Mutating a minibinder against a lipocalin-like domain-containing protein

The target was a lipocalin-like domain-containing protein from Alphaproteobacteria.

Target sequence: MGTINSQNSDVGLAEELIGVWWLLTREDVTADGSQRVDPTLGPNPQGILTYTSNRFAAQFMKRDRSEKMAPEPSTRGVNNTGAIDGYDAYFGTYEVKPSTGEVMHKLEGALDASNVGIEVSRQMNVEGDRLVIRLDTTTPAGEPITRTLTWRRIG

Starting binder sequence: MDFDEDSEEFREFRRLFRRVLREFVRALKRQGIRIRLEKNGEAHFKRFFRQFLRRNPRYAPFREFLDSGTFLRLFREMMREDEEVRDYFR

The predicted pose of the binder on its target:
């Protein structure tokens, strides 16, 4: 029988992150609160995110893939997606900084081959069966946005 | 290399390159991107630097420099001389 001995800060983000997550929302918002839709994944994309003790894998899919519409490479921000024909996928290792909620991902494989070997940080918070991920990036036109992804644990 | 390293033109180029590298590194740090110089590091640097140049057209002359034979040597010199640049790529 498990015992609750300290629930406020002793359960680390690294332990809470382990599992399988299903994408609920992916929303881009400008500094003044306006919403934007990332054309590479469209509104309400599907996604799955898996963390083991030392590995991660992420996949995203546009709901309507009947239109082949990829942003020009010259308009991608450094934190934009690497989606091709409405699909994005990457995997690798990661390191958690529990004191800040920062998770650094090292991409060992990616659909966009130019992203293999980069490291990207994301701000992450887990509360029970919900994971929230935030990052700063831009629209394809270069407009600053904050991207927030909300996930539900499914395993 | 094509430059006369004692020329004022070369000294001006080196000063500008140092400023451009600082701006580049700061832009990457703001977006949470880390480039390691080991495996694929030069290719990543060139890709992100070209993206940076596209967004900063006043630095367009550096596009040809990136493919020159002197780029890696001067970049290594900047890492020795500039703590901010060095710390980012450490």
């Amino acid at each position: 029988m498990g015992t609750i001995n300290s629930q406020n800060s002793d359960v680390g983000l690294a332990e809470e992150l382990i599992g399988v997550w299903w994408l609920l929302t992916r929303e881009d918002v400008t500094a003044d609160g306006s919403q934007r839709v990332d054309p590479t994944l469209g509104p309400n994309p599907q996604g799955i995110l898996t963390y083991t003790s030392n590995r991660f894998a992420a996949q995203f899919m546009k709901r309507d893939r009947s239109e082949k519409m990829a942003p020009e490479p010259s308009t991608r921000g450094v934190n934009n997606t690497g989606a091709i024909d409405g699909y994005d996928a990457y995997f690798g290792t990661y390191e958690v900084k529990p004191s800040t909620g920062e998770v650094m991902h090292k991409l060992e494989g990616a659909l966009d081959a130019s992203n293999v070997g980069i490291e990207v940080s994301r701000q992450m918070n887990v509360e029970g069966d919900r994971l929230v991920i935030r990052l700063d990036t831009t629209t394809p036109a270069g407009e600053p946005i904050t991207r927030t992804l909300t996930w539900r644990r499914i395993g | 290399m094509d430059f006369d390293e004692d020329s004022e033109e070369f000294r001006e180029f080196r000063r500008l390159f140092r400023r451009v590298l600082r701006e580049f590194v700061r832009a990457l740090k703001r977006q949470g991107i880390r480039i390691r110089l080991e495996k694929n590091g030069e290719a990543h640097f060139k890709r992100f630097f070209r993206q940076f140049l596209r967004r900063n057209p006043r630095y367009a002359p550096f596009r040809e420099f990136l493919d020159s034979g002197t780029f890696l040597r001067l970049f290594r010199e900047m890492m020795r001389e500039d703590e901010e640049v060095r710390d980012y790529f450490r």

All structures and binding outcomes described here are computer predictions, not measurements.

1. When R55K was introduced into the starting binder, predicted binding held steady. R55, in the binder's second helix, had only grazed target G77 and T138. The lysine formed a hydrogen bond with T138 and rested against target G142, so it looked somewhat better engaged. Both side chains are long, flexible and positively charged, and those added contacts apparently counted for little. The starting design remained the parent, meaning the best design so far and the basis for the next variant.

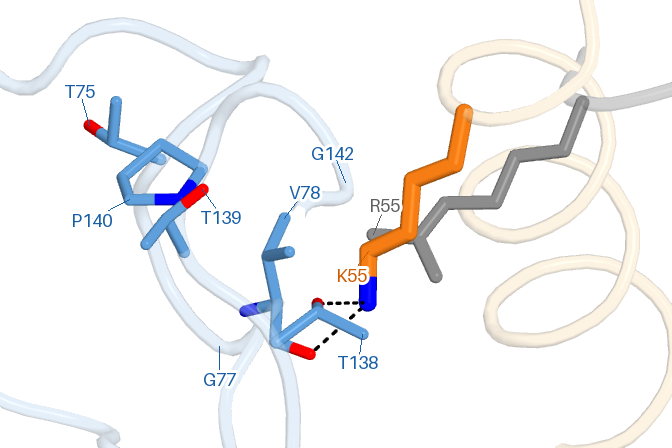
R55K near target G77, T138 and G142, with the old side chain in gray, the new one in orange and target residues in blue. Each close-up shows one of several predicted models, with close polar atoms joined by dashes; the description keeps to bonds found in a majority of the models.

2. If R55Q was introduced instead, the computed verdict was a large improvement. In place of arginine's glancing contacts, the glutamine hydrogen-bonded to target T138 and to the backbone of T139 and P140, while lying against V78 and G142. Elsewhere, binder Q31 gained a hydrogen bond and close contact with target T137, plus a backbone hydrogen bond to N80, and binder I33 lost contact with N79.

Lysine had also reached T138, so that bond alone was an unlikely explanation. A neutral amide can both donate and accept hydrogen bonds, and this shorter side chain probably fitted the exposed backbone at the end of the target strand better than either charged one. R55Q was carried forward into the parent.

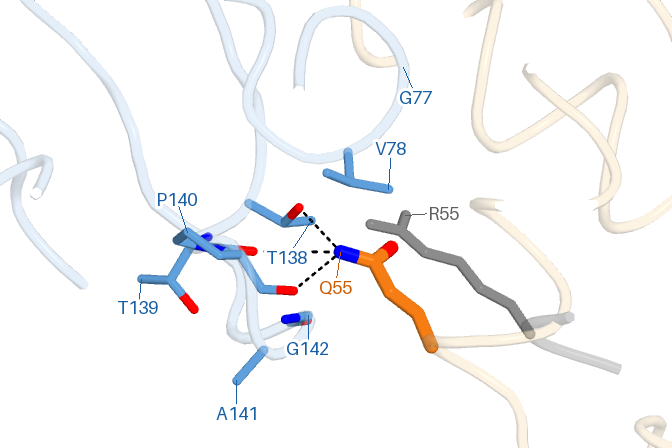
R55Q with target V78 and the stretch from T138 to G142.

3. With Q31I, the modelled complex seemed more loosely bound than the parent. Q31, in the binder's first helix, had hydrogen-bonded to target T137 and the backbone of G77, and its own backbone had bonded to N80. Isoleucine nestled against target V78, N79, D136 and T137 and made a backbone hydrogen bond to N79, but its side chain cannot hydrogen-bond.

Binder I33 and F48 also gained contacts on the target's V78 loop, while binder H44 lost touch with G117 and binder Q51 lost a hydrogen bond to the G77 backbone. The extra nonpolar contact apparently did not repay the lost polar interactions, and Q31 stayed.

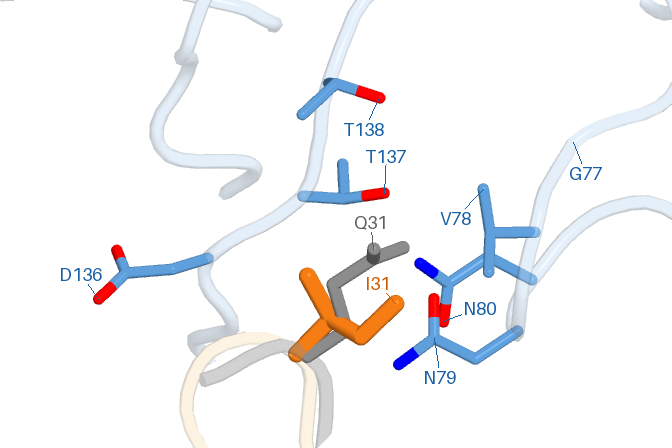
Q31I beside target G77 to N80 and D136 to T138.

4. When H44P was introduced into the parent, predicted binding improved. H44, in the second helix, had hydrogen-bonded to the backbone of target S114 and V116 and leaned on G117 and I118. Proline gave up those bonds and simply sat against S114 and I118. Binder R47 gained a salt bridge with target D112, and Q55 gained contact with A141. In exchange, the bond between Q31 and N80, R47's bond to the S114 backbone and R34's side contact with E119 disappeared.

Proline often disrupts helices, but it can be comfortable near the start of one. Its compact, rigid ring may have let this helix settle better against the target, although the contacts did not establish that. The parent now carried both R55Q and H44P.

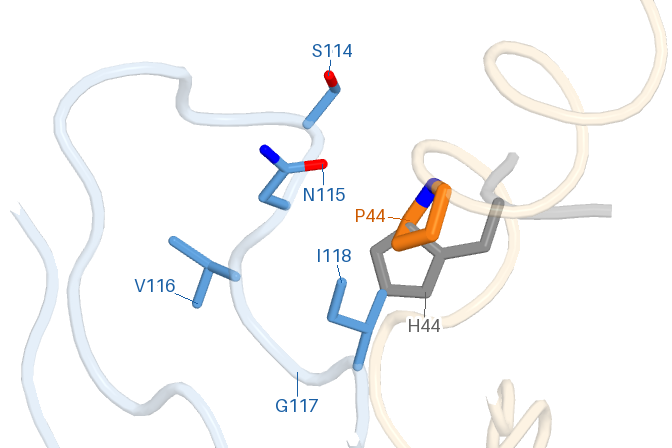
H44P against target residues S114 to I118.

5. If R54Q was introduced, the predicted verdict was no change. R54, in the second helix, had only brushed target S74, and glutamine made fuller contact with it without adding a hydrogen bond. The same substitution had mattered greatly next door at position 55, but position 54 seemed to lie at the rim of the interface, with less to bond to. The mutation was not kept.

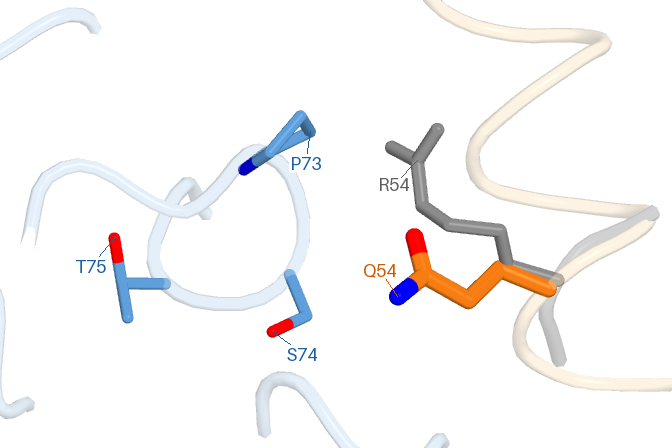
R54Q next to target P73, S74 and T75.

6. With E38S, the complex seemed just as tightly bound in the prediction. Position 38 lay in the loop between the binder's first two helices, and neither glutamate nor serine made a lasting contact with the target. Removing the negative charge presumably had little to act on there, and the parent kept E38.

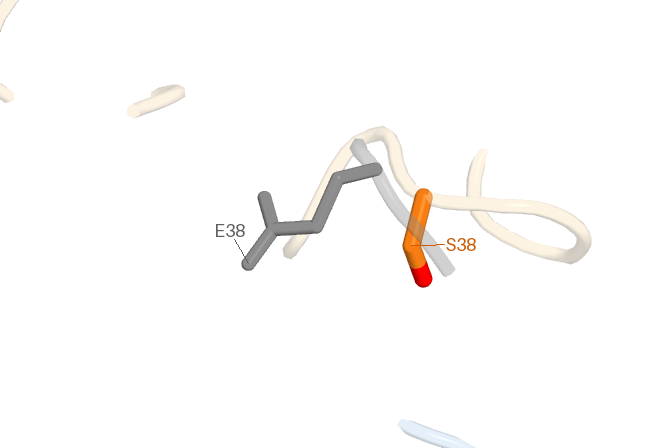
E38S, with no target residue close enough to be drawn.

7. When R47I was introduced, predicted binding declined sharply. From the second helix, R47 had formed a salt bridge with target D112, hydrogen-bonded to N115 and lain along S114. Isoleucine only skimmed target R76 and S114, and binder P44 also lost its contact with I118.

A branched hydrocarbon offers no partner to a patch of aspartate, serine and asparagine, which probably explained much of the loss. This variant removed charge and hydrogen bonding together, so it could not show which mattered more. R47 was retained.

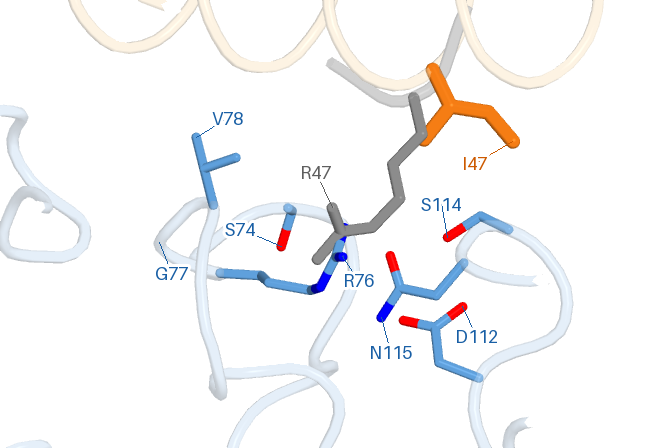
R47I with target R76, D112, S114 and N115.

8. If R76E was introduced into the binder, the computed verdict was no change. This position, in the binder's fourth helix, had no persistent contact with the target as either arginine or glutamate. Even a full charge reversal went unnoticed, probably because it lay away from the binding surface. The parent stayed as it was.

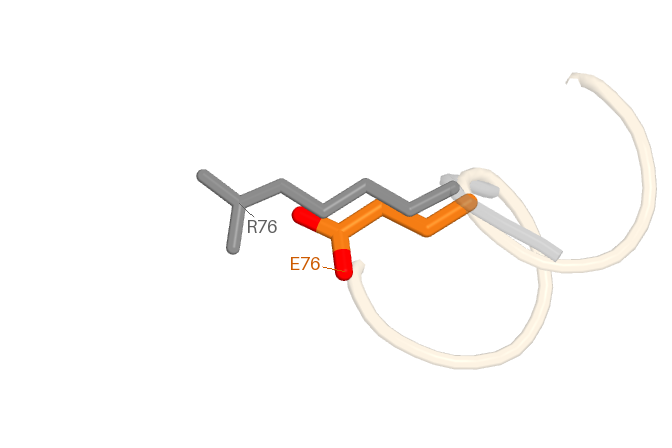
Binder mutation R76E, with no target residue near enough to show.

9. With Q51S, the modelled complex seemed as tightly bound as before. Q51, in the second helix, had rested on target V78, whereas the much shorter serine made only faint contact with G77 and V78. Thinning that contact had no clear cost, which suggested that position 51 played a supporting role at most. The mutation was not adopted.

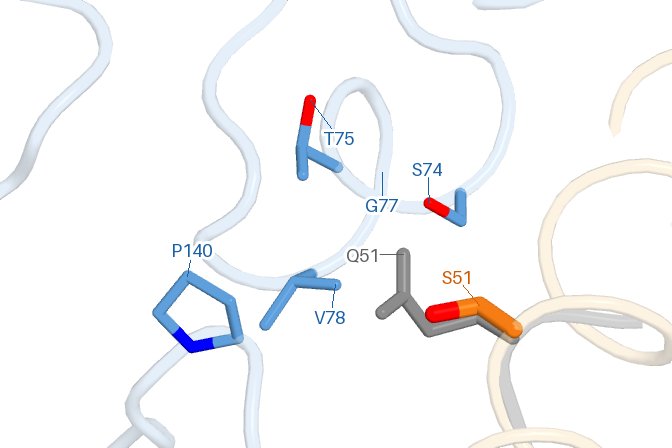
Q51S near target G77 and V78.

10. When R34A was introduced, predicted binding held steady. R34, in the loop after the binder's first helix, made a backbone-to-backbone hydrogen bond with E119 on a target strand, and alanine preserved it. The only new feature was that binder R47 came close to the like-charged target R76, with no evident penalty.

An arginine beside a glutamate is easily taken for a salt bridge, but here the interaction ran through the main chain, which would explain why the side chain was dispensable. The parent kept R34.

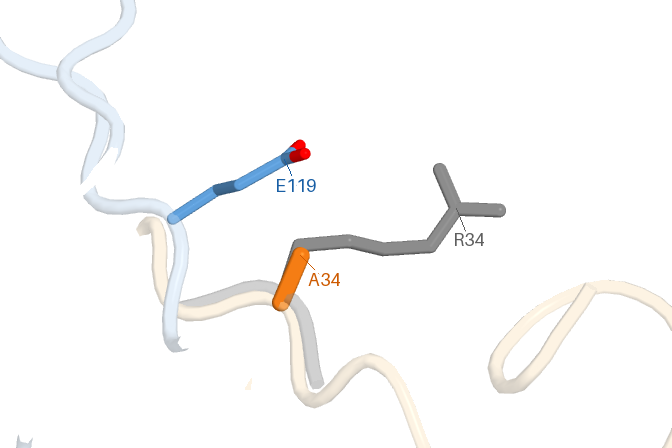
R34A beside target E119.

11. If Q31I was introduced again, this time with H44P present, the predicted verdict was impairment. In this parent, Q31 made a backbone hydrogen bond to target N79 and both touched and hydrogen-bonded to T137. Isoleucine lost those bonds and only lay against D136 and T137.

New contacts appeared between binder I33 and target N80 and between binder R47 and target G77, and binder N40 bonded to the V116 backbone, but these did not compensate. The same result in both backgrounds strengthened the inference that this site needed a polar partner for T137. Q31 stayed.

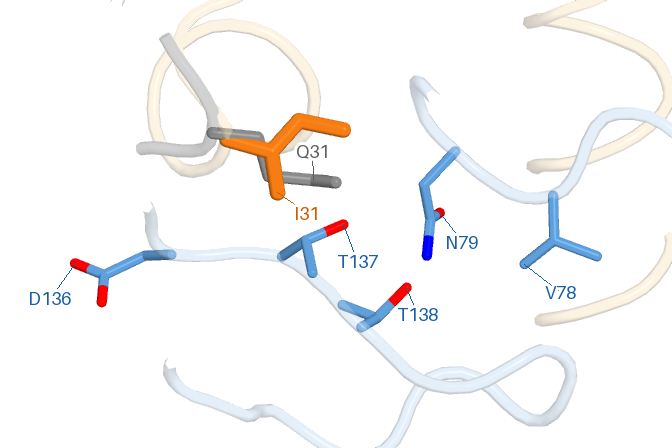
Q31I in the H44P background, with target N79, D136 and T137.

12. With R47N, the complex seemed just as tightly bound in the model. Asparagine gave up arginine's salt bridge with target D112 and its hydrogen bond to N115, but it stayed against S114 and formed a hydrogen bond with it.

This refined the lesson of R47I. Both replacements removed the positive charge, yet only the nonpolar one was predicted to hurt. The position therefore seemed to need a side chain that could hydrogen-bond to the short target helix at S114 and N115, with the salt bridge optional. Since there was no gain, R47 remained.

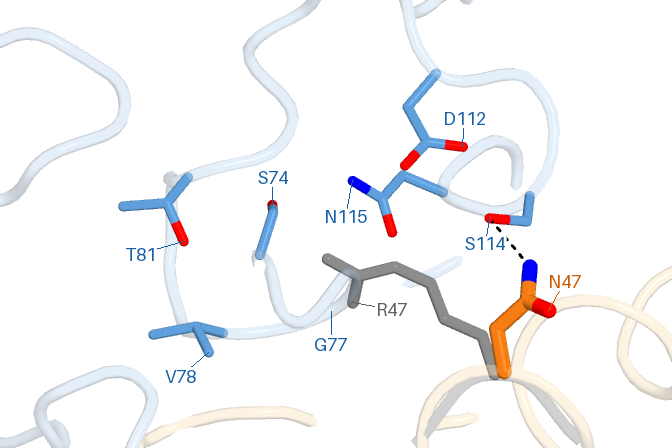
R47N with target D112, S114 and N115.

13. When Q31N was introduced, predicted binding declined. Asparagine has glutamine's amide on a chain one carbon shorter. It kept the backbone bond to target N79 and touched V78 and T137, but it hydrogen-bonded to the T138 backbone instead of to T137.

Binder I33 and F48 gained contact with V78, while Q55 lost its bond to T138 and its contact with A141. Binder R47 lost the D112 salt bridge and came near the positive target R76. Polarity alone was evidently insufficient, and glutamine's reach probably let it bond to T137 without disturbing the neighboring contacts. The mutation was dropped.

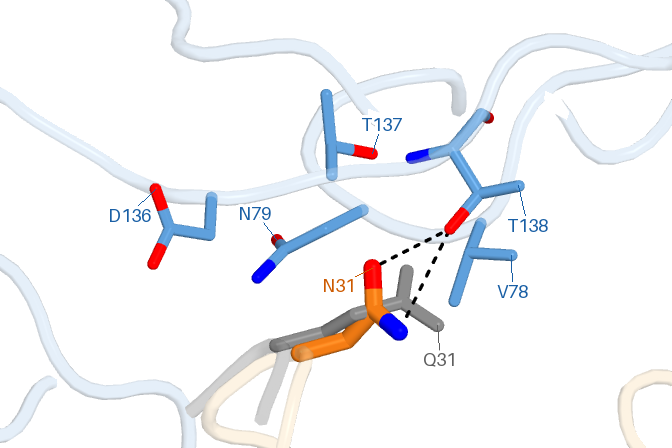
Q31N among target V78, N79, T137 and T138.

14. If Q31H was introduced, the computed verdict was impairment. Histidine kept the backbone bond to target N79 and pressed against V78, D136 and T137, but its ring did not reproduce the hydrogen bond to T137. Binder I33 gained contact with V78, binder K39 reached G117 and binder N40 bonded to the A113 backbone, while Q55 lost touch with A141.

Isoleucine, asparagine and histidine had all stayed in contact with T137 without hydrogen-bonding to it. That missing bond was the most plausible common cause of their weaker predicted binding, and Q31 was kept.

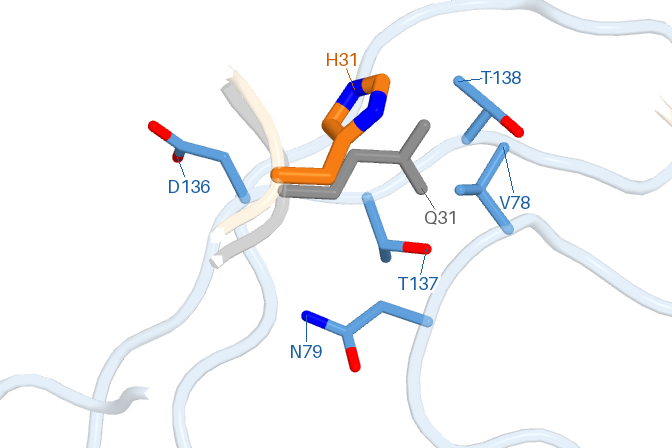
Q31H with target V78, N79, D136 and T137.

15. With G32S, the modelled complex seemed just as tightly bound. G32, just after the binder's first helix, made a backbone-to-backbone hydrogen bond with target S121. Serine preserved it and added contact with the same residue. Binder I33 also gained contact with target N80, and binder Q51 bonded to the N79 backbone. As at position 34, the main chain seemed to do the work, and the added contacts brought no clear benefit. The parent kept G32.

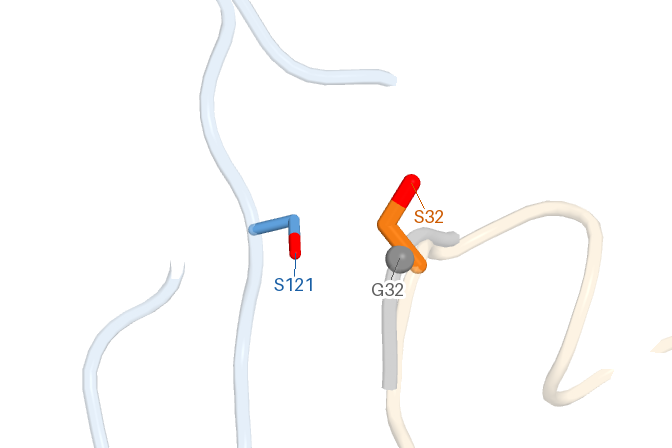
G32S next to target S121.

The best design overall was variant 4, carrying R55Q and H44P. It was predicted to bind far better than the starting design, with a confidently modelled interface.

Final binder sequence: MDFDEDSEEFREFRRLFRRVLREFVRALKRQGIRIRLEKNGEAPFKRFFRQFLRQNPRYAPFREFLDSGTFLRLFREMMREDEEVRDYFR

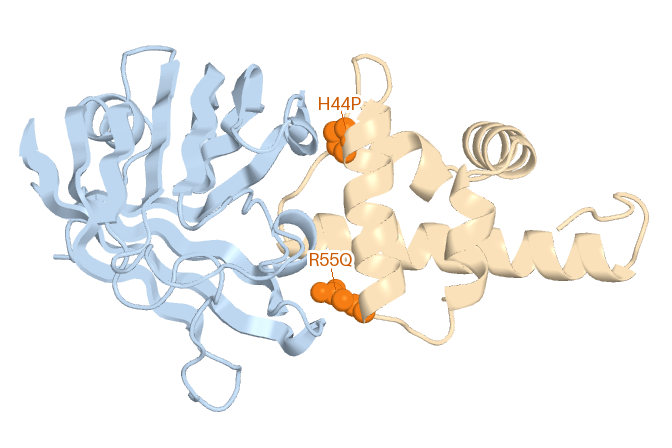
The final complex, with the target in pale blue, the binder in pale orange and the mutated side chains P44 and Q55 as orange spheres.

Against this target, the predictions favored well-placed polar side chains over extra nonpolar contact. Glutamine was preferred at binder position 55, bonding to target T138 and the backbone of T139 and P140, and at position 31, bonding to T137. Position 47 called for a hydrogen-bonding side chain facing S114 and N115, with either arginine or asparagine serving. At position 44, compact proline against S114 and I118 was favored over histidine.

The binder's loop met target S121 and E119 through backbone hydrogen bonds at positions 32 and 34, and tolerated the side-chain changes tried there. Binder I33 on N79, R36's salt bridge with E119, A43 on S114 and F48 on I118 completed the interface, but these were never mutated, so their importance remained untested. Changes at binder positions 38, 51, 54 and 76 made little predicted difference. The predictions argued against isoleucine at 47, against settling for arginine or lysine at 55, and against any replacement at 31 that gave up the hydrogen bond to T137.